# A minibinder for Mortierellaceae arsenate reductase

The binder covers a surface of arsenate reductase from Mortierellaceae that is made of several loops and the helical segments beside them. It is a helical minibinder of 94 residues, and it meets this surface mainly through its first helix. Structures and binding outcomes here are all predictions, with no affinity measurements behind them.

Target sequence: MAGSLTIYHNPSCSKSREAKNYLDQEATTKGFQLEVIEYLKDSPSPEQIKQILGFLVEGKGDGEDEQAVYGKFLRNNSGVSTTQEVLESLGEHCANMQRPIVVNWAANKAVVCRK

Starting binder sequence: QPLTRKQEEDQAEAFILDVVEDGEIDPDQRAVLAEMIARVKSSEDRRLIRRAIRLVESDPSPENRRRALRLLRRVMSSPANRRILIRLLERLAQ

Folding the sequences together gives this model.
Amino acid sequence: MAGSLTIYHNPSCSKSREAKNYLDQEATTKGFQLEVIEYLKDSPSPEQIKQILGFLVEGKGDGEDEQAVYGKFLRNNSGVSTTQEVLESLGEHCANMQRPIVVNWAANKAVVCRK
Amino acid sequence: QPLTRKQEEDQAEAFILDVVEDGEIDPDQRAVLAEMIARVKSSEDRRLIRRAIRLVESDPSPENRRRALRLLRRVMSSPANRRILIRLLERLAQ
Repeated sequence: MAGSLTIYHNPSCSKSREAKNYLDQEATTKGFQLEVIEYLKDSPSPEQIKQILGFLVEGKGDGEDEQAVYGKFLRNNSGVSTTQEVLESLGEHCANMQRPIVVNWAANKAVVCRK
Repeated sequence: QPLTRKQEEDQAEAFILDVVEDGEIDPDQRAVLAEMIARVKSSEDRRLIRRAIRLVESDPSPENRRRALRLLRRVMSSPANRRILIRLLERLAQ
């Protein structure tokens, strides 16, 4: 059984392209599948957003509070502190979603890959 | 299949947020903006693009980045300008 990762990708963003190129090479080298979702065309569902946020919260550092995690998920998210506020922001513009985000659905892990 | 109006607006919004986000314009973004200036028909809209570039490149304070974003949003309120941008971004993504 080959593992799989999902990248929520914006091909117009250089940081997103860099991460995808790295993961394309890793997928070939290590034999896992990379699913690429252009979230501006195929936005994650509210349920998927809730799941990804949960993965990010579960994986947060000990000194990081939950509100900082919501800030990582959105681009310019001052004051957002709840899942519902994240969903409302993305409903206005899915462009507000941070990118890229990499999800391992089998392991219930997610990371924002900015730098 | 062609993008919906909402998808066009989101594509344009994502790009202009990228232009102002880090206080400098990366070379791919700069090339797209230069091509926009060559193709956008409205002289006022071309002026707004040039002004936004100057704000980010000369003094990218948080205030100037917000001002540049407002100018670019005015440019992208035009469906014709959004379509020009989207074609350029499709070429970049290839």

At one end of the site, the target presents L40 and K41 alongside the stretch from E92 to A95. Farther along binder helix 1 lie the target arginines R75, R99 and R114. Target P11, S12, S14 and R17 form a flank that faces binder helices 2 and 5 and the loop leading into helix 2. Each design is made from the baseline, the best sequence up to that point, and is compared with it. All substitutions are in the binder.

## Helix 1 and the loop that follows it

D10E+D22E is computed to be favorable. In helix 1, the original D10 hydrogen bonds to target H93 and lies against C94. E10 keeps these contacts, also packs against H93, and adds hydrogen bonds to the target backbone at C94 and A95. In the loop, D22 only grazes target K15 and R114, whereas E22 forms a salt bridge with R114.

Both substitutions keep the negative charge and lengthen the side chain by one methylene, which plausibly brings each carboxylate within reach of new partners. This design cannot divide the credit between them. Both are carried into the new baseline.

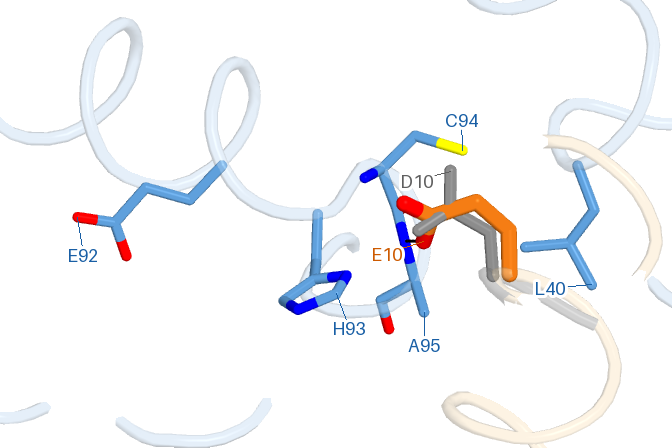
D10E is shown with target L40 and E92 to A95, with the old side chain in gray, the new one in orange and target residues in blue. The close-ups each come from a single predicted structure, whose polar contacts are dashed; some don't hold up in repeat predictions, and the text doesn't count them.

With D18S, predicted binding is about unchanged. D18, in helix 1, forms salt bridges with target R75 and R99, and the serine hydroxyl hydrogen bonds to the same arginines. Binder A14 also picks up a contact with target A95. A small neutral acceptor appears to be enough here, perhaps because binder E21 still supplies a negative charge nearby. The baseline keeps D18.

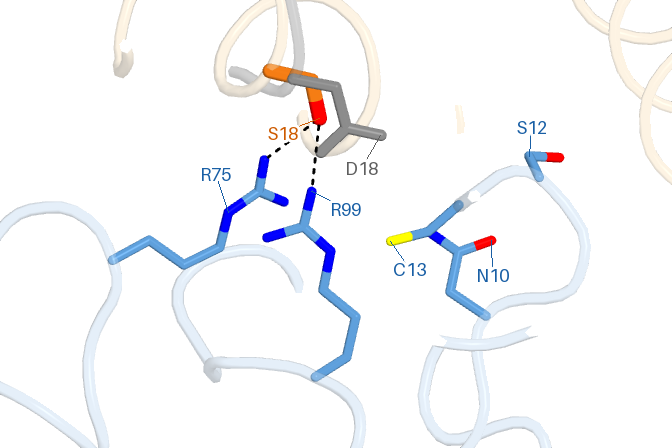
D18S is shown with target R75, R99, N10, S12 and C13.

E10M sends computed binding sharply down. Methionine rests against target L40 and C94, but it gives up the hydrogen bonds that glutamate makes to H93 and to the backbone of C94 and A95. Other helix 1 contacts go too, including the hydrogen bond from binder K6 to the target E92 backbone. Methionine has comparable length and no carboxylate, so the likely lesson is that nonpolar contact cannot replace the polar bonding at this spot. E10 stays.

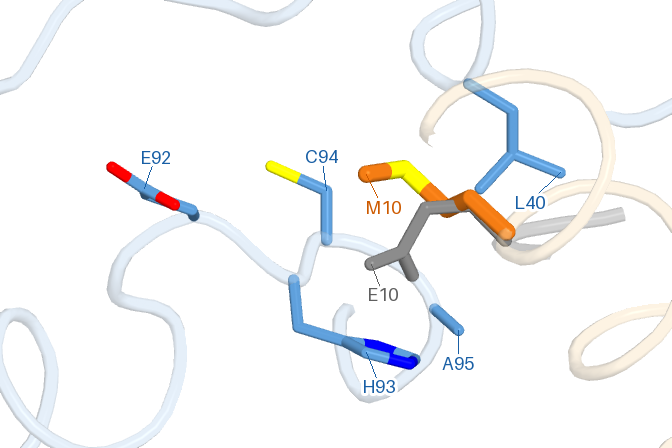
E10M is shown with target L40, H93, C94 and A95.

E10K is predicted to be very harmful. The binder no longer settles into a reliable position, so no contacts can be assigned to the lysine. Glutamate presumably accepts hydrogen bonds from the target backbone NH groups at C94 and A95. Lysine's positively charged amine is a donor and could not do that job. The baseline is unchanged.

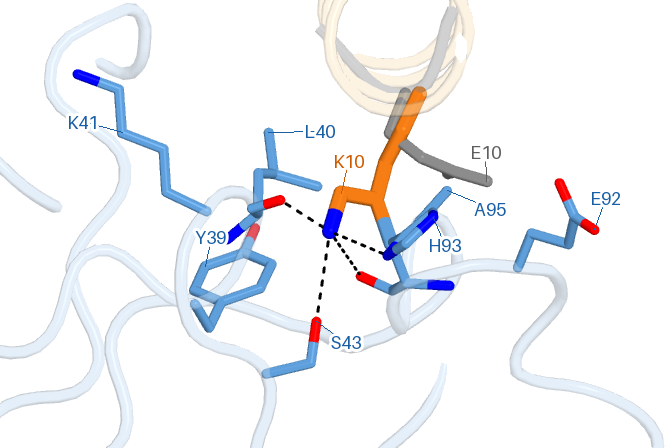
E10K is shown with target L40, K41, E92, H93 and A95 among the surrounding residues.

Predicted binding is weaker with E13D. One helical turn beyond position 10, binder E13 lies against target H93 and A95 without forming a salt bridge or hydrogen bond. The shorter aspartate loses H93 and only skims A95. This suggests that the useful part of the glutamate is its hydrocarbon stem, and the substitution is dropped.

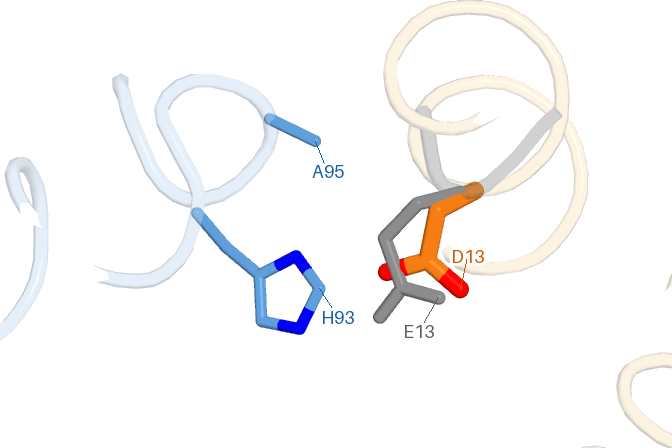
E13D is shown with target H93 and A95.

L17M+E21K is computed to be strongly unfavorable. Methionine at helix 1 position 17 touches target R75 and A95, just as leucine does. The contacts change more at position 21, where salt bridges to target R75 and R99 give way to a hydrogen bond from lysine to the R75 backbone. Binder K6 also loses its bond to the target E92 backbone. Placing a positive charge beside the arginines is the likelier cause, although the pair does not isolate it. Neither substitution is kept.

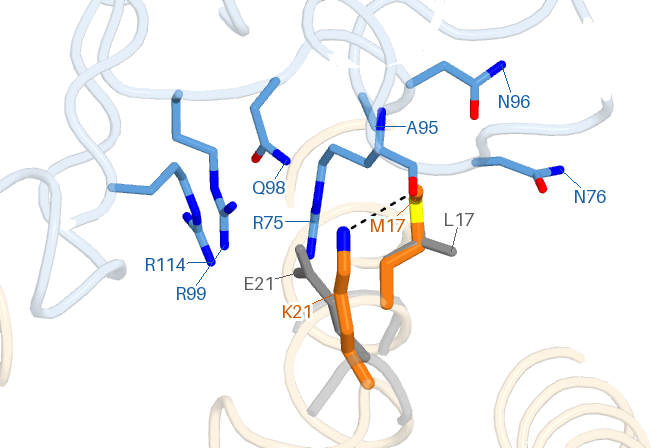
L17M+E21K is shown with target R75, A95, R99 and R114 among the nearby residues.

E13L is expected to help. Leucine covers the same target residues as glutamate, H93 and A95. Elsewhere, binder L89 regains contact with target S12, and binder L17 loses contact with A95. A nonpolar side chain probably suits the histidine ring and alanine methyl better, since it can cover them without bringing along an unpaired charge. That reading also fits the poorer showing of the short, charged aspartate. L13 joins the baseline.

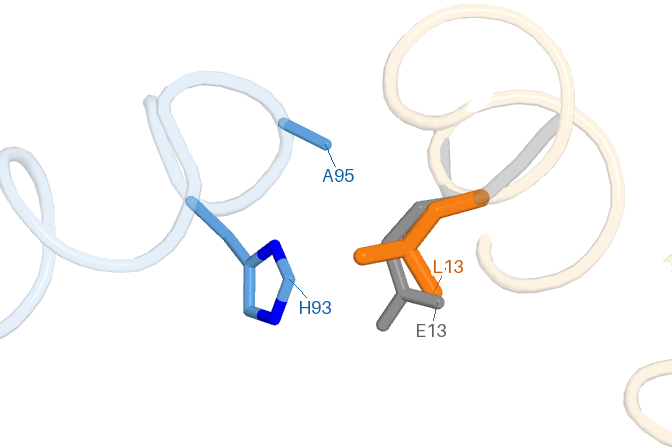
E13L is shown with target H93 and A95.

With E10S+L13V, computed binding falls steeply. The complex has no dependable modelled arrangement, so neither new side chain has contacts to read. Serine is probably too short to reproduce glutamate's bonds to target H93, C94 and A95, and valine may reach H93 and A95 less well than leucine. The earlier substitutions at position 10 make serine a suspect, but valine is not tested alone. E10 and L13 remain.

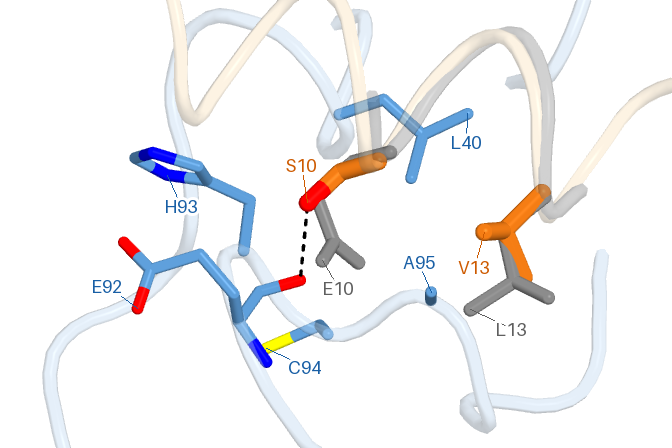
E10S+L13V is shown with target L40 and E92 to A95.

## Outer positions on helices 5 and 2

A80S is predicted to be harmless, with no clear gain. Position 80 is in helix 5, and neither alanine nor serine makes lasting contact with the target. A hydrogen bond appears elsewhere, between binder D26 and target S14, without shifting the outcome. The baseline retains alanine.

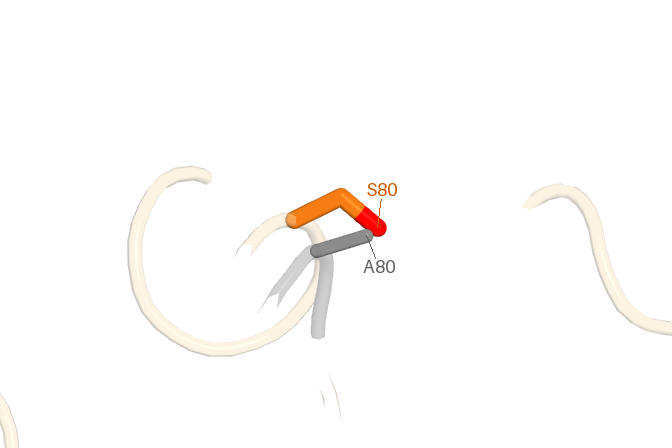
A80S is shown, with no target residue near enough to draw.

A31R leaves computed binding about where it is. This helix 2 position has no consistent target partner before or after the substitution. A long, positive side chain seems to be tolerated because it stays clear of the interface. It is not carried forward.

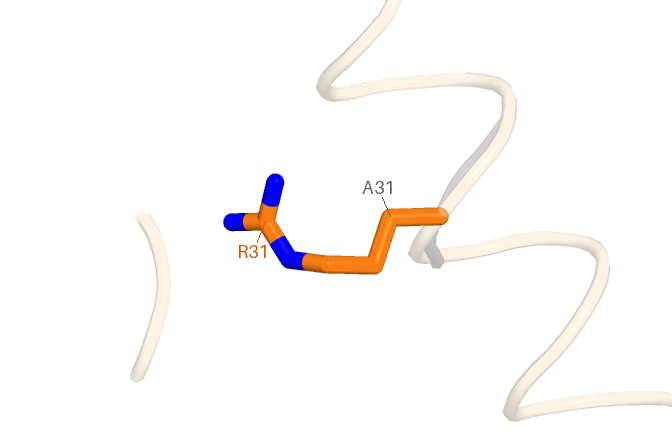
A31R is shown without target residues, as none lies close enough.

## The face opposite the target arginines

L17F+E22V is computed to be roughly neutral. Binder L17 lies against target R75, and the larger phenylalanine reaches both R75 and A95. Valine at loop position 22 loses the salt bridge to target R114 and finds no regular partner. Extra packing may offset the lost charge pair, or both changes may matter little. Either way, the E22 salt bridge appears dispensable in this combination. The baseline keeps L17 and E22.

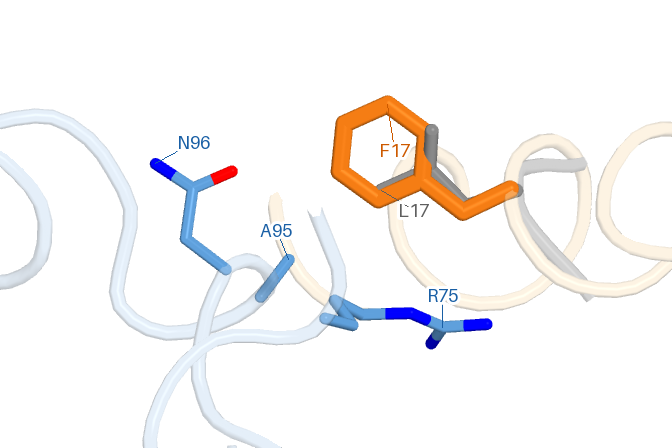
L17F is shown with target R75, A95 and N96.

Predicted binding is much weaker with D18N+E21R. In the baseline, both of these helix 1 acids form salt bridges with target R75 and R99, while the variant cannot be placed on the target with confidence. It neutralizes one charge and reverses the other, plausibly turning attraction into repulsion. The tolerance for serine at 18 points toward position 21, but asparagine is a different side chain and may contribute. Both acids stay.

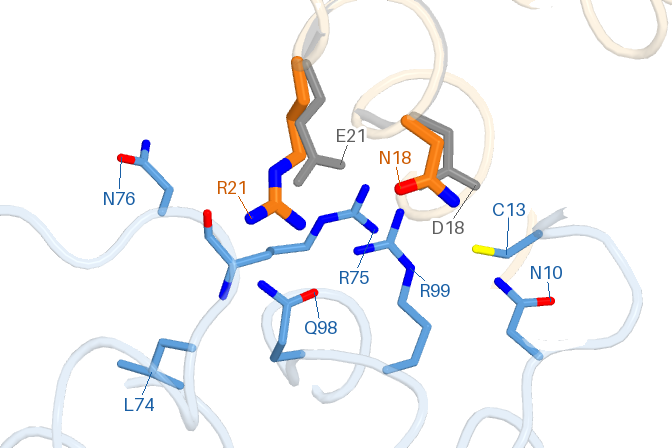
D18N+E21R is laid onto the earlier design's pose, with target R75, N76 and R99 among the residues drawn.

## Helix 5 beside target S12

L89S is computed to be favorable. Leucine in helix 5 presses against target S12, and serine makes only glancing contact with it. The new contacts arise elsewhere: binder D26 hydrogen bonds to target S14, and binder Q29 to the backbone of S12. Removing bulk may let the binder sit better against this polar flank. The D26 bond is unlikely to be the whole explanation, since it also appears with A80S and brings no gain there. S89 enters the baseline.

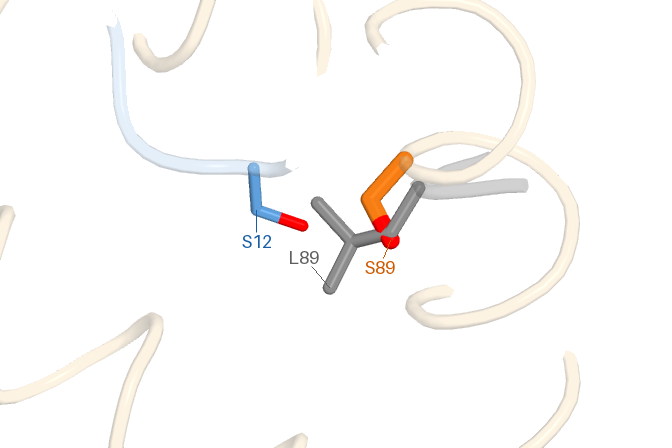
L89S is shown with target S12.

## Along the length of helix 1

E10D is expected to hurt. Aspartate still touches target C94, but it lacks glutamate's hydrogen bonds to H93 and to the backbone of C94 and A95. Binder Q7 also stops packing against target K41. Because this reversal is made alone and preserves the charge, it suggests that reach matters in its own right. It also supports a real contribution from D10E in the first design. Glutamate is retained.

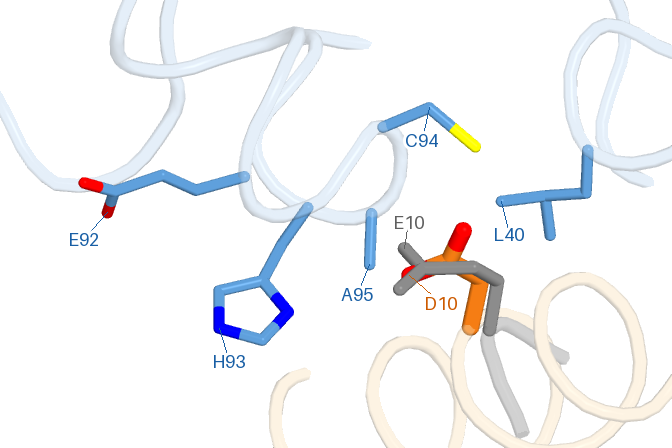
E10D is shown with target L40, E92, H93, C94 and A95.

E21Y is predicted to be severely harmful. In this baseline, E21 forms salt bridges with target R75, R99 and R114, and with tyrosine no trustworthy binding geometry emerges. The single substitution shows that position 21 is sensitive even without a charge reversal. Loss of the carboxylate is the probable reason, consistent with the designs containing lysine or arginine here, though the bulky ring may also fit poorly. E21 stays.

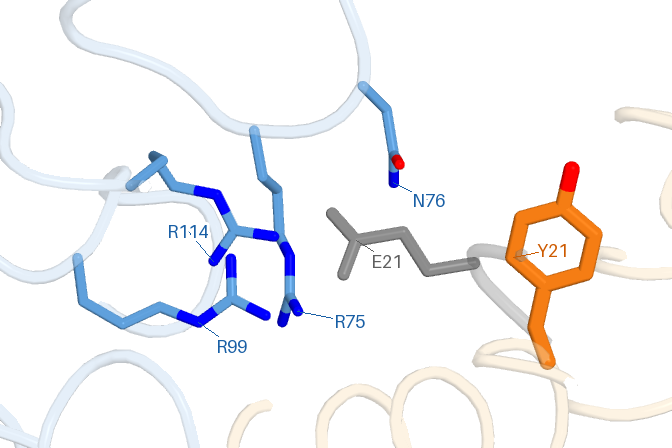
E21Y is laid onto the earlier design's pose, with target R75, N76, R99 and R114.

Computed binding goes down with Q11Y+S89L. In helix 1, Q11 rests on target L40, and tyrosine keeps that contact while adding packing against K41 and a hydrogen bond to E38. The restored L89 only brushes target S12, and the bonds from binder D26 to target S14 and from binder Q29 to the S12 backbone disappear. Undoing L89S could account for the decline, so tyrosine's own effect remains unknown. Its added contacts do not rescue the pair, and neither substitution is kept.

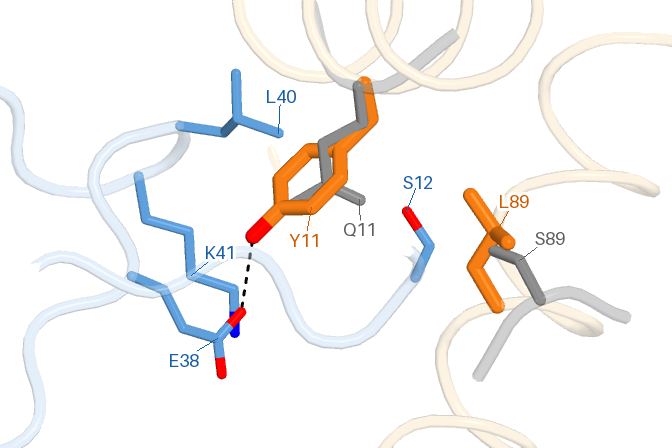
Q11Y+S89L is shown with target S12, E38, L40 and K41.

## The resulting interface

The best design overall carries D10E+E13L+D22E+L89S. Its predicted binding is much stronger than that of the starting binder, and its interface is modelled with confidence.

Final binder sequence: QPLTRKQEEEQALAFILDVVEEGEIDPDQRAVLAEMIARVKSSEDRRLIRRAIRLVESDPSPENRRRALRLLRRVMSSPANRRILIRLSERLAQ

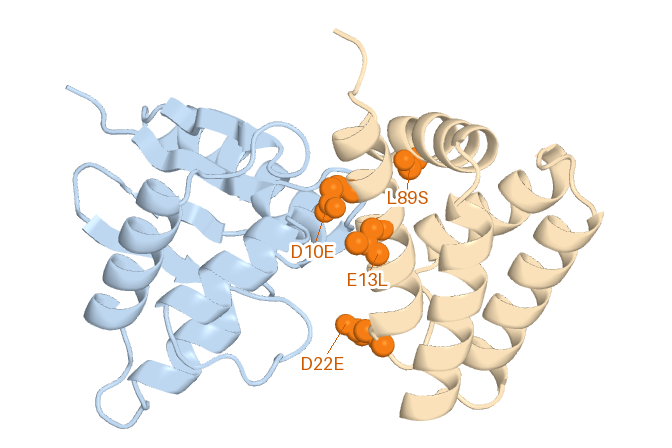
The whole final complex is shown with the target in pale blue, the binder in pale orange and the side chains that differ from the start as orange spheres.

The predictions favor a binder anchored by glutamates at positions 10 and 21 of helix 1. E10 offers a carboxylate long enough to bond with target H93 and the backbone of C94 and A95, while E21 pairs with the target arginines R75, R99 and R114. Between them, position 13 does best with a nonpolar leucine over target H93 and A95. On the flank, a small serine at 89 is preferred to leucine and goes with hydrogen bonds from binder D26 and Q29 to target S14 and S12.

There appears to be more freedom at binder position 18, which accepts aspartate or serine, and at positions 31 and 80, away from the target. Phenylalanine at 17 and valine at 22 are tolerated together. The predictions argue against shortening E10 or replacing it with a nonpolar or positive residue, against aspartate at 13, and against giving up the acid at 21 for an aromatic or, most likely, a basic side chain.